A phenylalanine on a loop of the target, a histidine phosphatase family protein from Rhizobium, was the most distinctive residue of the site: a 67-residue minibinder met it through both side-chain packing and backbone hydrogen bonding. All structures and effects on binding described here were computed, not measured.

Target sequence: MRKFVLIRHAAPEIRPELSSRHWGLSEEGKLAASALGLRLMRFGLGELVASPEPKALSTANTIGGHLGLPVRVDDRLREHSRSAVGFLSKPNFENGICQIFSHPGEIVFGDESADMVFSRIAGAIADAEASNQGSVGFVTHGTAMTIYLSRVTGMDHPMEFWRSLAMPLAVVLQDRSIVETIK

Starting binder sequence: MLKFDGGEPLYKAKVFLEDKSGKRKEVIAYISEDGMVEFEDVDDKLFENVSFRLEVDENDDIVLVVE

This is the structural model for those sequences.
């Protein structure tokens, strides 16, 4: 199978007056997205597909501009939905994330189970791969990415993987395996 | 200013922490884009089973309101 790339968006600018899902990229985030884009040139990507959230779409547009790639939006690449959950202390937040991984068939934190998130991400990837002759890059979010990767690879410690993610980050997949991680 | 702690970047900010009675205390908080908050020199166990709402008040101060 062709390689494809999952990309976590770059660092947003905090806009306290807005919901965090509406935050765009910081200047530092734009620079980091540009640097990541340069390191992705060798994979011969034909297209980028992005979450509609501004920080993800801006990351994709930055990379796409440097690589000369078309960018399109697929809502299925959005973050794990937590719309009713406010801000939480670190222990409470991390426990919530851990529950998502531990109980993948149940809605235990926020509005979606891990199974629901996996299904929509996998659908977006399958559709993009069916419609594109080249390798595709997918710009998405940390929790969504970890859910997908942990399921596909059978990873033992998804919580440790989630904690280790950089912003931005690219993970290259082939044949249900992570073959490279790029920061 | 970004502070990486594990997989989630945290933004350092001077904020007001407002309790349910409306009383405010100025604290240093580390806030993630994804909804996590840590406090400098405040025991996180004080906030077990508590959520916060992030607001900007009339003076453009960032406020974390206990819910």
């Amino acid at each position: 199978m062709r390689k494809f790339v999952l990309i976590r968006h770059a660092a947003p600018e905090i806009r306290p007056e807005l919901s965090s899902r509406h935050w765009g990229l910081s200047e530092e985030g734009k620079l980091a997205a540009s640097a990541l884009g340069l390191r992705l040139m060798r994979f011969g990507l034909g297209e980028l597909v992005a979450s509609p959230e501004p920080k993800a779409l801006s990351t994709a547009n930055t990379i796409g501009g440097h690589l000369g790639l078309p960018v399109r939006v697929d809502d299925r690449l959005r973050e794990h939905s937590r719309s009713a959950v406010g801000f939480l202390s670190k222990p409470n937040f991390e426990n919530g994330i851990c529950q998502i991984f531990s109980h993948p068939g149940e809605i235990v934190f926020g509005d979606e189970s891990a199974d629901m998130v996996f299904s929509r991400i996998a659908g977006a990837i399958a559709d993009a791969e069916a419609s594109n002759q080249g390798s595709v890059g997918f710009v998405t979010h940390g929790t969504a990415m970890t859910i997908y990767l942990s399921r596909v690879t059978g990873m033992d410690h998804p919580m440790e993987f989630w904690r280790s993610l950089a912003m931005p980050l690219a993970v290259v997949l082939q044949d249900r395996s992570i073959v490279e991680t790029i920061k | 200013m970004l502070k990486f702690d594990g997989g989630e970047p945290l933004y350092k900010a001077k904020v007001f922490l407002e309790d349910k009675s409306g009383k405010r205390k100025e604290v240093i908080a580390y806030i993630s884009e994804d909804g996590m908050v840590e406090f400098e020199d405040v025991d996180d166990k004080l906030f077990e089973n508590v959520s916060f709402r992030l607001e900007v008040d009339e003076n453009d101060d960032i406020v974390l309101v206990v819910e």

In the starting model, binder I31, F52 and L54 packed against this residue, target F87, while binder G35 and V37 paired with the backbone of target L88. Acidic binder residues formed salt bridges with target R8, K55, R82 and K90. Each trial mutated the binder and was compared with the reference, the best design up to that point.

Trial 1 combined M to I at position 36 with S to W at position 51, both in strands. Binder M36 had packed against target K90 and F93, and S51 had only grazed target F87 and L88. After these mutations, predicted affinity was lower. I36 kept the same partners and W51 lay against target V85 and L88, but target K90 lost a backbone hydrogen bond to binder V37 and a salt bridge to binder E38. Those losses may have outweighed the new packing, though neither mutation could be singled out.

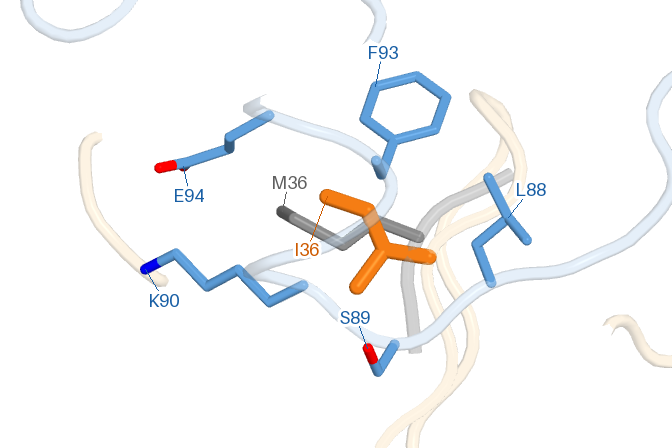
M to I at position 36 near target K90 and F93, with the old side chain in gray, the new one in orange and target residues in blue. These views use one predicted model apiece and draw its polar contacts as dashes; the description keeps to bonds found in a majority of the models.

Trial 2 paired E to A at position 8 with L to F at position 64. Binder E8, in a loop, had formed a salt bridge with target R8, while L64, in a strand, had made no lasting contact. With both in place, the target was predicted to be engaged better than by the reference, and both were carried forward. A8 made only faint contacts, F64 reached target F87, and binder E33 took over the salt bridge to target R8. Added aromatic packing was a plausible cause, but the mutations were not tested separately.

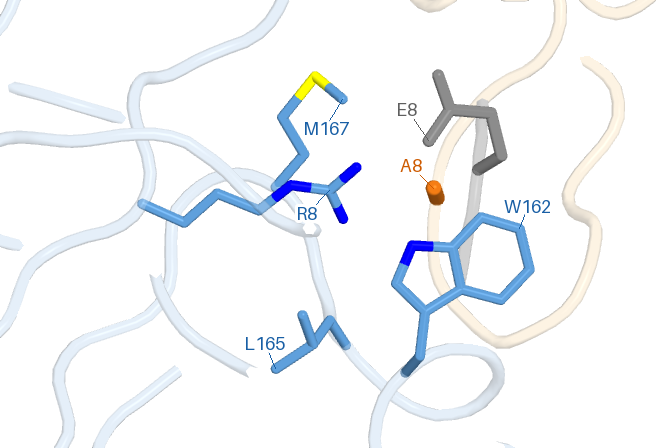
E to A at position 8, with target R8, W162, L165 and M167.

Trial 3 introduced D to Q at position 5 and G to Y at position 6, in the same loop. Binder D5 had formed a salt bridge with target K90 while lying near the like charge of target E94; G6 had skimmed target residues 163 to 165. Computed affinity was reduced. Both new side chains packed against target K90, which perhaps failed to make up for the lost salt bridge.

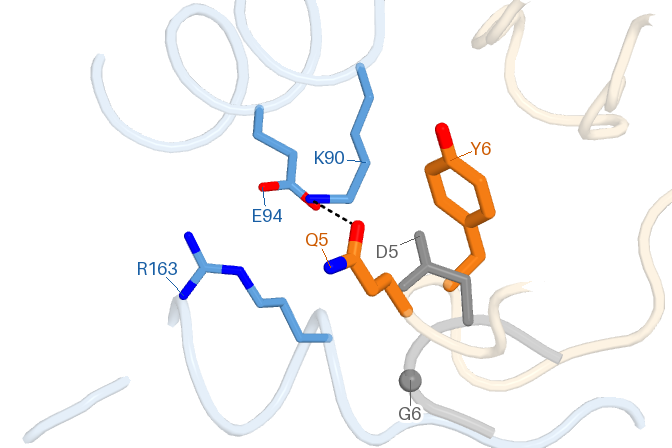
D to Q at position 5 and G to Y at position 6, with target K90, E94 and R163.

Trial 4 made F to Y at position 52, where the binder strand had hydrogen-bonded to the backbone of target F87 and packed against target F87 and L88. Predicted affinity was lower afterwards. Y52 kept both interactions with target F87 but no longer packed against L88. The added hydroxyl, which found no target partner, may have suited this nonpolar patch poorly.

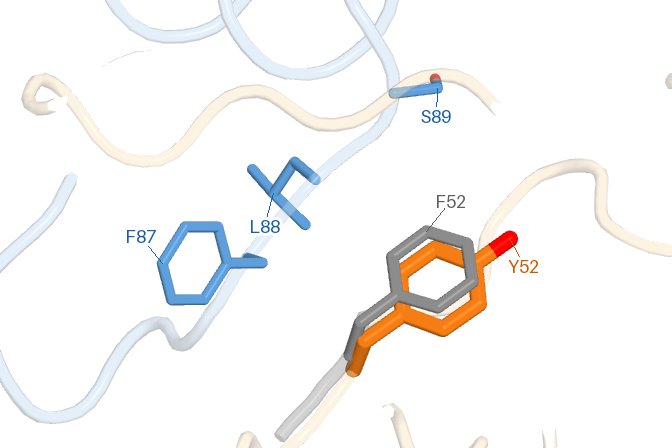
F to Y at position 52, with target F87, L88 and S89.

Trial 5 changed G to H at position 6, where the glycine had offered no side chain to the target. With histidine in place, the model engaged the target better and became the reference. Binder H6 hydrogen-bonded to target R8 through both backbone and side chain, and packed against target W162 and R163, although binder E33 lost its salt bridge to target R8. The compact imidazole ring, able to donate and accept hydrogen bonds, probably suited this mixed aromatic and polar surface.

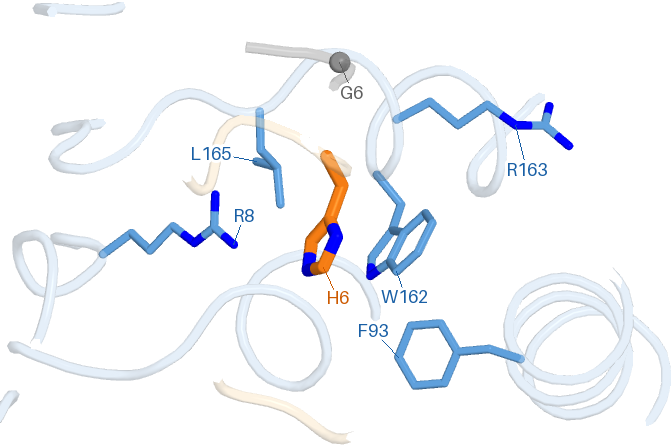
G to H at position 6, with target R8, W162 and R163.

Trial 6 made D to N at position 34. This binder loop residue had formed a salt bridge and a backbone hydrogen bond with target R82, close to the acidic target E79. Expected affinity was reduced. N34 kept the backbone bond and packed against target F93, but the salt bridge was gone. Since the two side chains are similar in size, the negative charge appeared to be worth more than relief from the nearby repulsion.

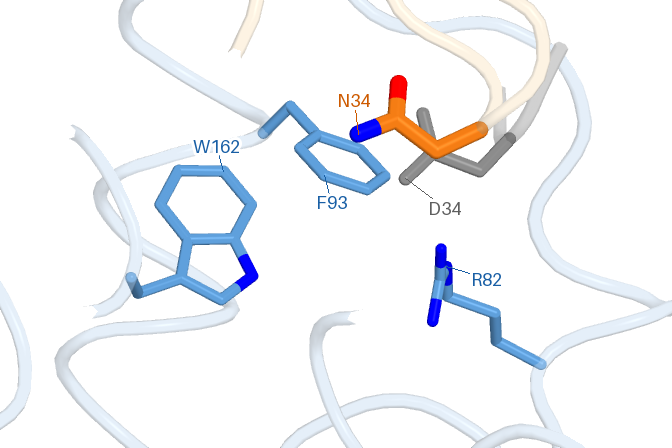
D to N at position 34, with target R82, F93 and W162.

Trial 7 introduced E to K at position 33. Binder E33 had packed against target P12, W23 and M167, hydrogen-bonded through its backbone to target S20, and formed a salt bridge with target K55. After the mutation, predicted affinity was far lower. K33 preserved the packing and the backbone bond, but lost the salt bridge and lay close to target R8. Placing a positive charge in a pocket flanked by basic residues was the likely cause.

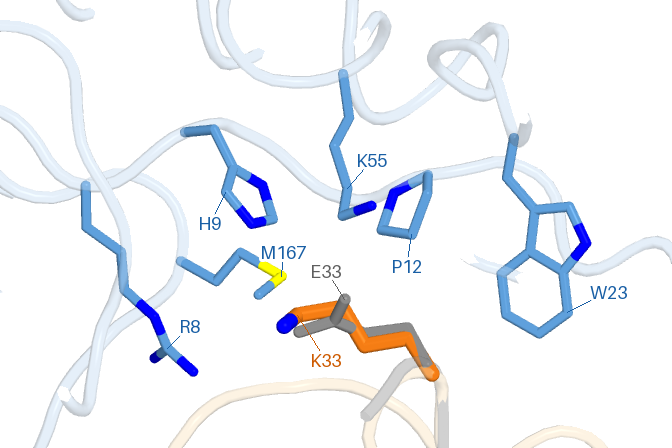
E to K at position 33, with target R8, P12, W23 and K55.

Trial 8 made D to Y at position 5, where the aspartate had sat between the opposite charges of target K90 and E94. The resulting design was predicted to engage the target better and became the reference. Binder Y5 packed against target K90, F93 and E94 and hydrogen-bonded to E94, while binder H6 gained packing against target R8 and a hydrogen bond to the backbone of target W162. Tyrosine seemed to repay the lost salt bridge by covering the helix surface and turning a repulsion into a hydrogen bond.

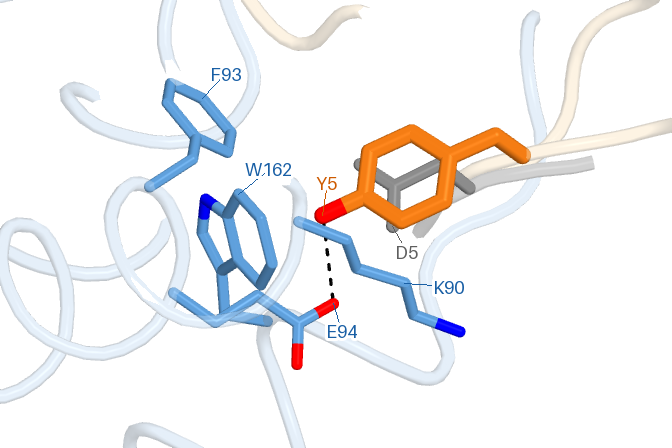
D to Y at position 5, with target K90, F93, E94 and W162.

Trial 9 changed D to E at position 34. In the current reference, binder D34 had a backbone hydrogen bond to target R82 and packed against target F93. Computed affinity was essentially unchanged, and the aspartate was retained. E34 kept both contacts and reached target R8 in a salt bridge, but also approached target E79, so attraction and repulsion may have cancelled. Together with the asparagine result, this suggested that charge mattered more than length here.

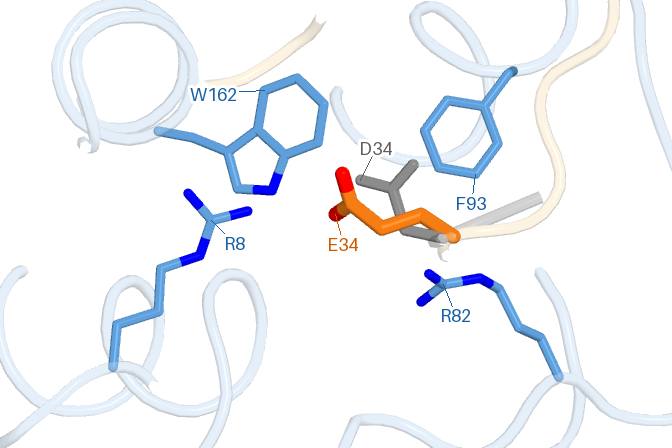
D to E at position 34, with target R8, R82 and F93.

Trial 10 made A to G at position 8, where the alanine had come to rest against target M167. Predicted affinity stayed about the same, and the mutation was not kept. G8 hardly reached target M167, binder H6 lost its packing against target R163, and binder P9 settled against target A11. The methyl group apparently contributed little.

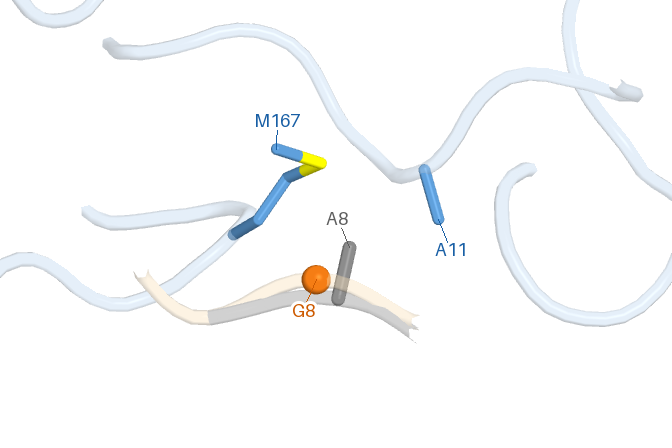
A to G at position 8, with target A11 and M167.

Trial 11 introduced E to L at position 38, a binder strand residue that by now only brushed target K90. With leucine in place, the modelled target was engaged less well than by the reference. L38 remained just as peripheral, and binder H6 lost its packing against target R163, as it had without cost in trial 10. The contacts therefore did not explain the result.

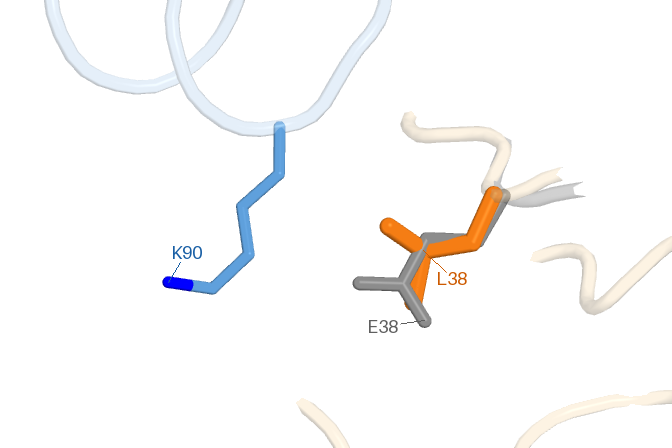
E to L at position 38, with target K90.

Trial 12 made H to Y at position 6. Binder H6 had hydrogen-bonded to target R8 and the backbone of target W162, and packed against both of these and R163. Expected affinity was reduced. Y6 kept the packing and its own backbone bond to target R8, but neither of the side-chain hydrogen bonds. This implied that the placement of histidine's nitrogens mattered beyond the presence of an aromatic ring.

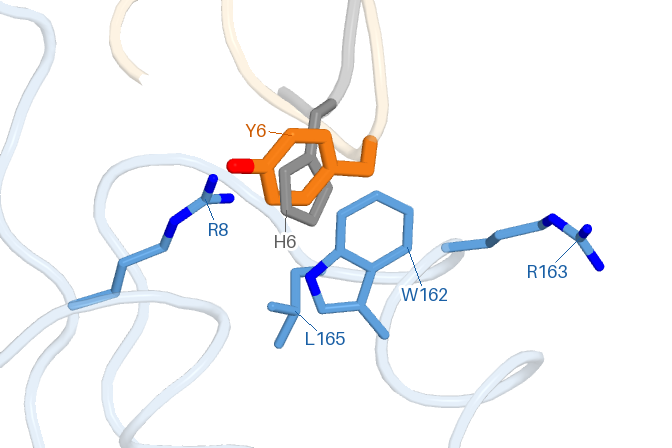
H to Y at position 6, with target R8, W162 and R163.

Trial 13 combined H to I at position 6 with F to Y at position 52. Binder H6 had linked target R8 and W162, and F52 had lain against target F87. After these mutations, predicted affinity was far lower. I6 packed against target W162, R163 and L165 but could form no side-chain hydrogen bonds, while Y52 kept the contacts of the phenylalanine. Both may have contributed, as Y52 alone had been unfavorable in trial 4.

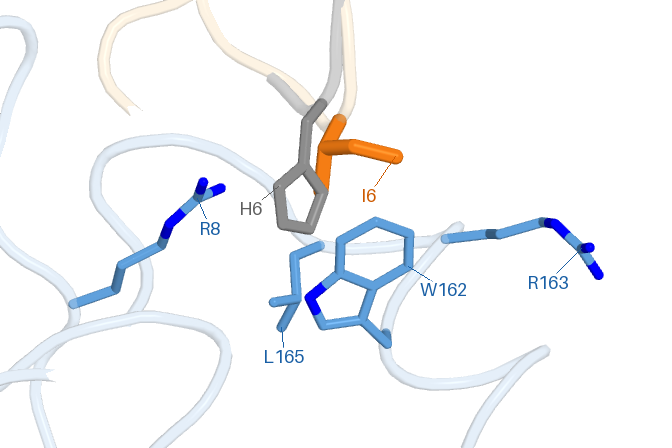
H to I at position 6, with target R8, W162, R163 and L165.

Trial 14 changed E to Y at position 38, at the fringe of the interface beside target K90. This design was predicted to engage the target far less well than the reference. Y38 made no persistent target contact, and the few changes elsewhere were gains, so the contacts again gave no explanation. Both replacements here removed a negative charge, which may have mattered through longer-range attraction to target K90 or within the binder itself.

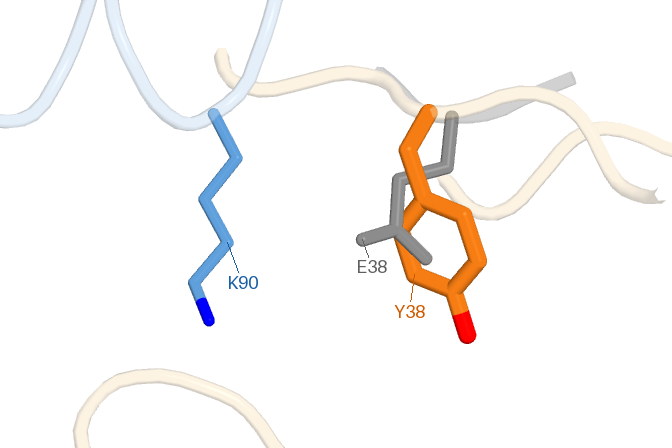
E to Y at position 38, with target K90.

Trial 15 made M to N at position 36, where the methionine had packed against target K90 and F93. Computed affinity was greatly reduced. N36 touched the same residues, but binder Y5 lost its packing against target F93, and binder E33 its packing against target M167. A short polar amide was probably a poor substitute for a long, flexible nonpolar chain. The isoleucine in trial 1 was also shorter, although its effect was not isolated.

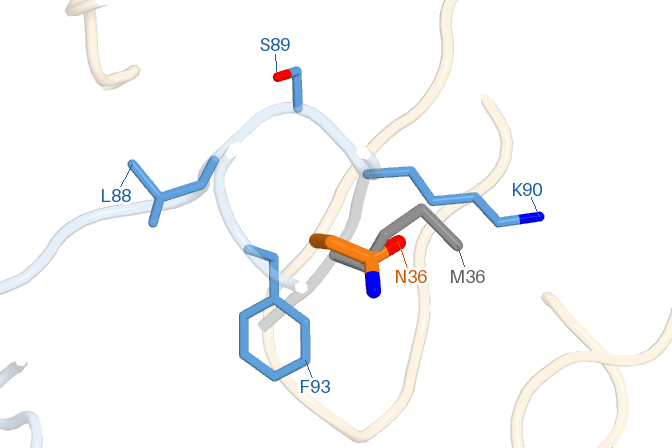
M to N at position 36, with target L88, K90 and F93.

Trial 16 introduced A to N at position 8, where the alanine had contacted only target M167. Predicted affinity was lower with the asparagine. N8 still packed against target M167, but binder H6 lost its packing against target R8 and its hydrogen bond to target W162. The larger side chain may have shifted the loop, consistent with the tolerance of glycine here.

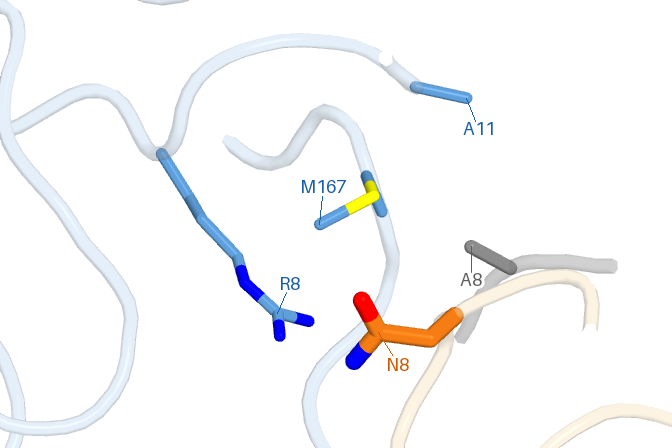
A to N at position 8, with target R8, A11 and M167.

Trial 17 made E to Q at position 48, a binder loop residue in glancing contact with target N92. With glutamine in place, the target was engaged about as well in the prediction, and the reference stood. Q48 was equally marginal, suggesting that this charge mattered little.

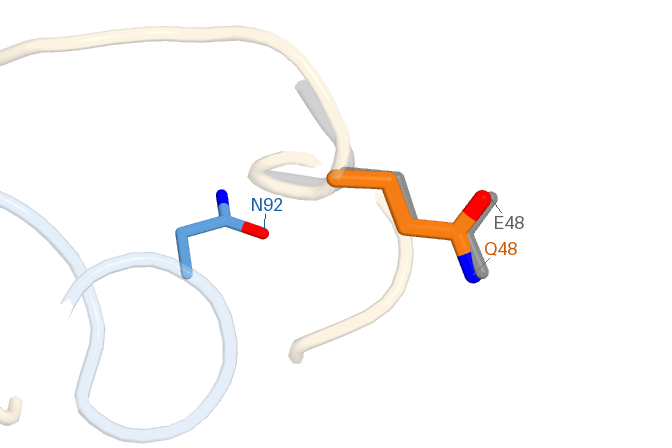
E to Q at position 48, with target N92.

Trial 18 changed E to Y at position 33, where the glutamate had paired with target K55 and packed against target P12, W23 and M167. Expected affinity was about unchanged, and the glutamate was retained. Y33 gave up the salt bridge but hydrogen-bonded to target R8 and extended the packing to target H9 and K55. These gains seemed to offset the loss, indicating that the pocket could accept a neutral aromatic residue, though not the positive lysine.

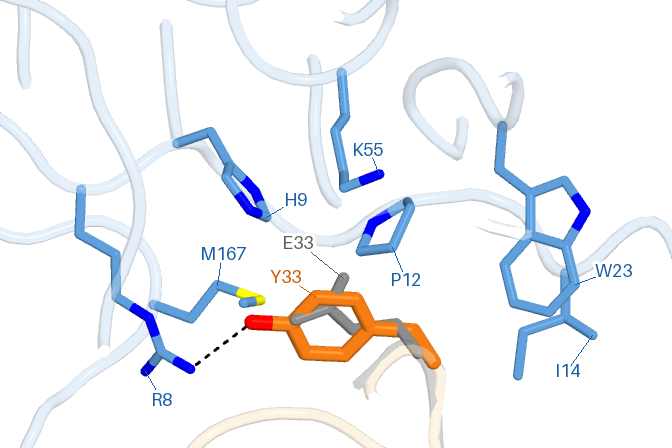
E to Y at position 33, with target R8, H9, W23 and K55.

The best design overall came from trial 8. It carried D to Y at position 5, G to H at position 6, E to A at position 8 and L to F at position 64. It was predicted to bind far better than the starting design, with a confidently modelled interface.

Final binder sequence: MLKFYHGAPLYKAKVFLEDKSGKRKEVIAYISEDGMVEFEDVDDKLFENVSFRLEVDENDDIVFVVE

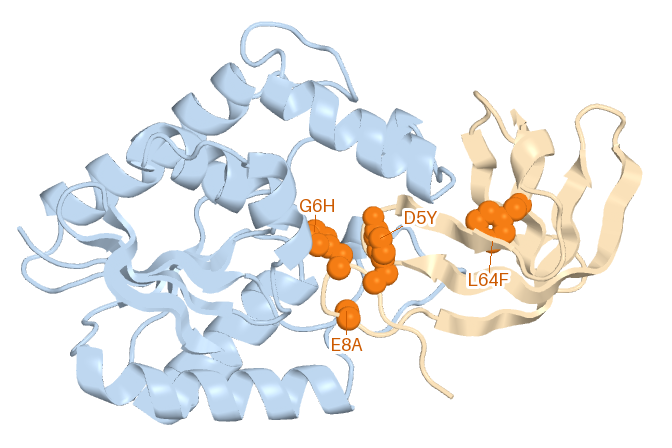
The whole final complex, with the target in pale blue, the binder in pale orange and side chains that differ from the start as orange spheres.

Overall, the predictions favored a nonpolar binder face over target F87 and P16, formed by I31, V37, F52, L54, V56, I62 and F64, with backbone pairing from binder G35, V37 and F52 to target F87 and L88. Beside this face, they favored methionine at position 36 against target K90 and F93, and tyrosine at position 5 to cover the same helix and hydrogen-bond to target E94. Histidine was preferred at position 6, linking target R8 and W162, with a small residue at position 8. Position 33 accepted glutamate or tyrosine, position 34 preferred an acid, and position 38 did best as glutamate despite its scant contact.

The changes predicted to weaken binding, and so best avoided, were a positive charge at position 33, loss of the acid at 34 or 38, asparagine at 8 or 36, tyrosine at 52, and replacement of H6 by side chains that did not reproduce its hydrogen bonds.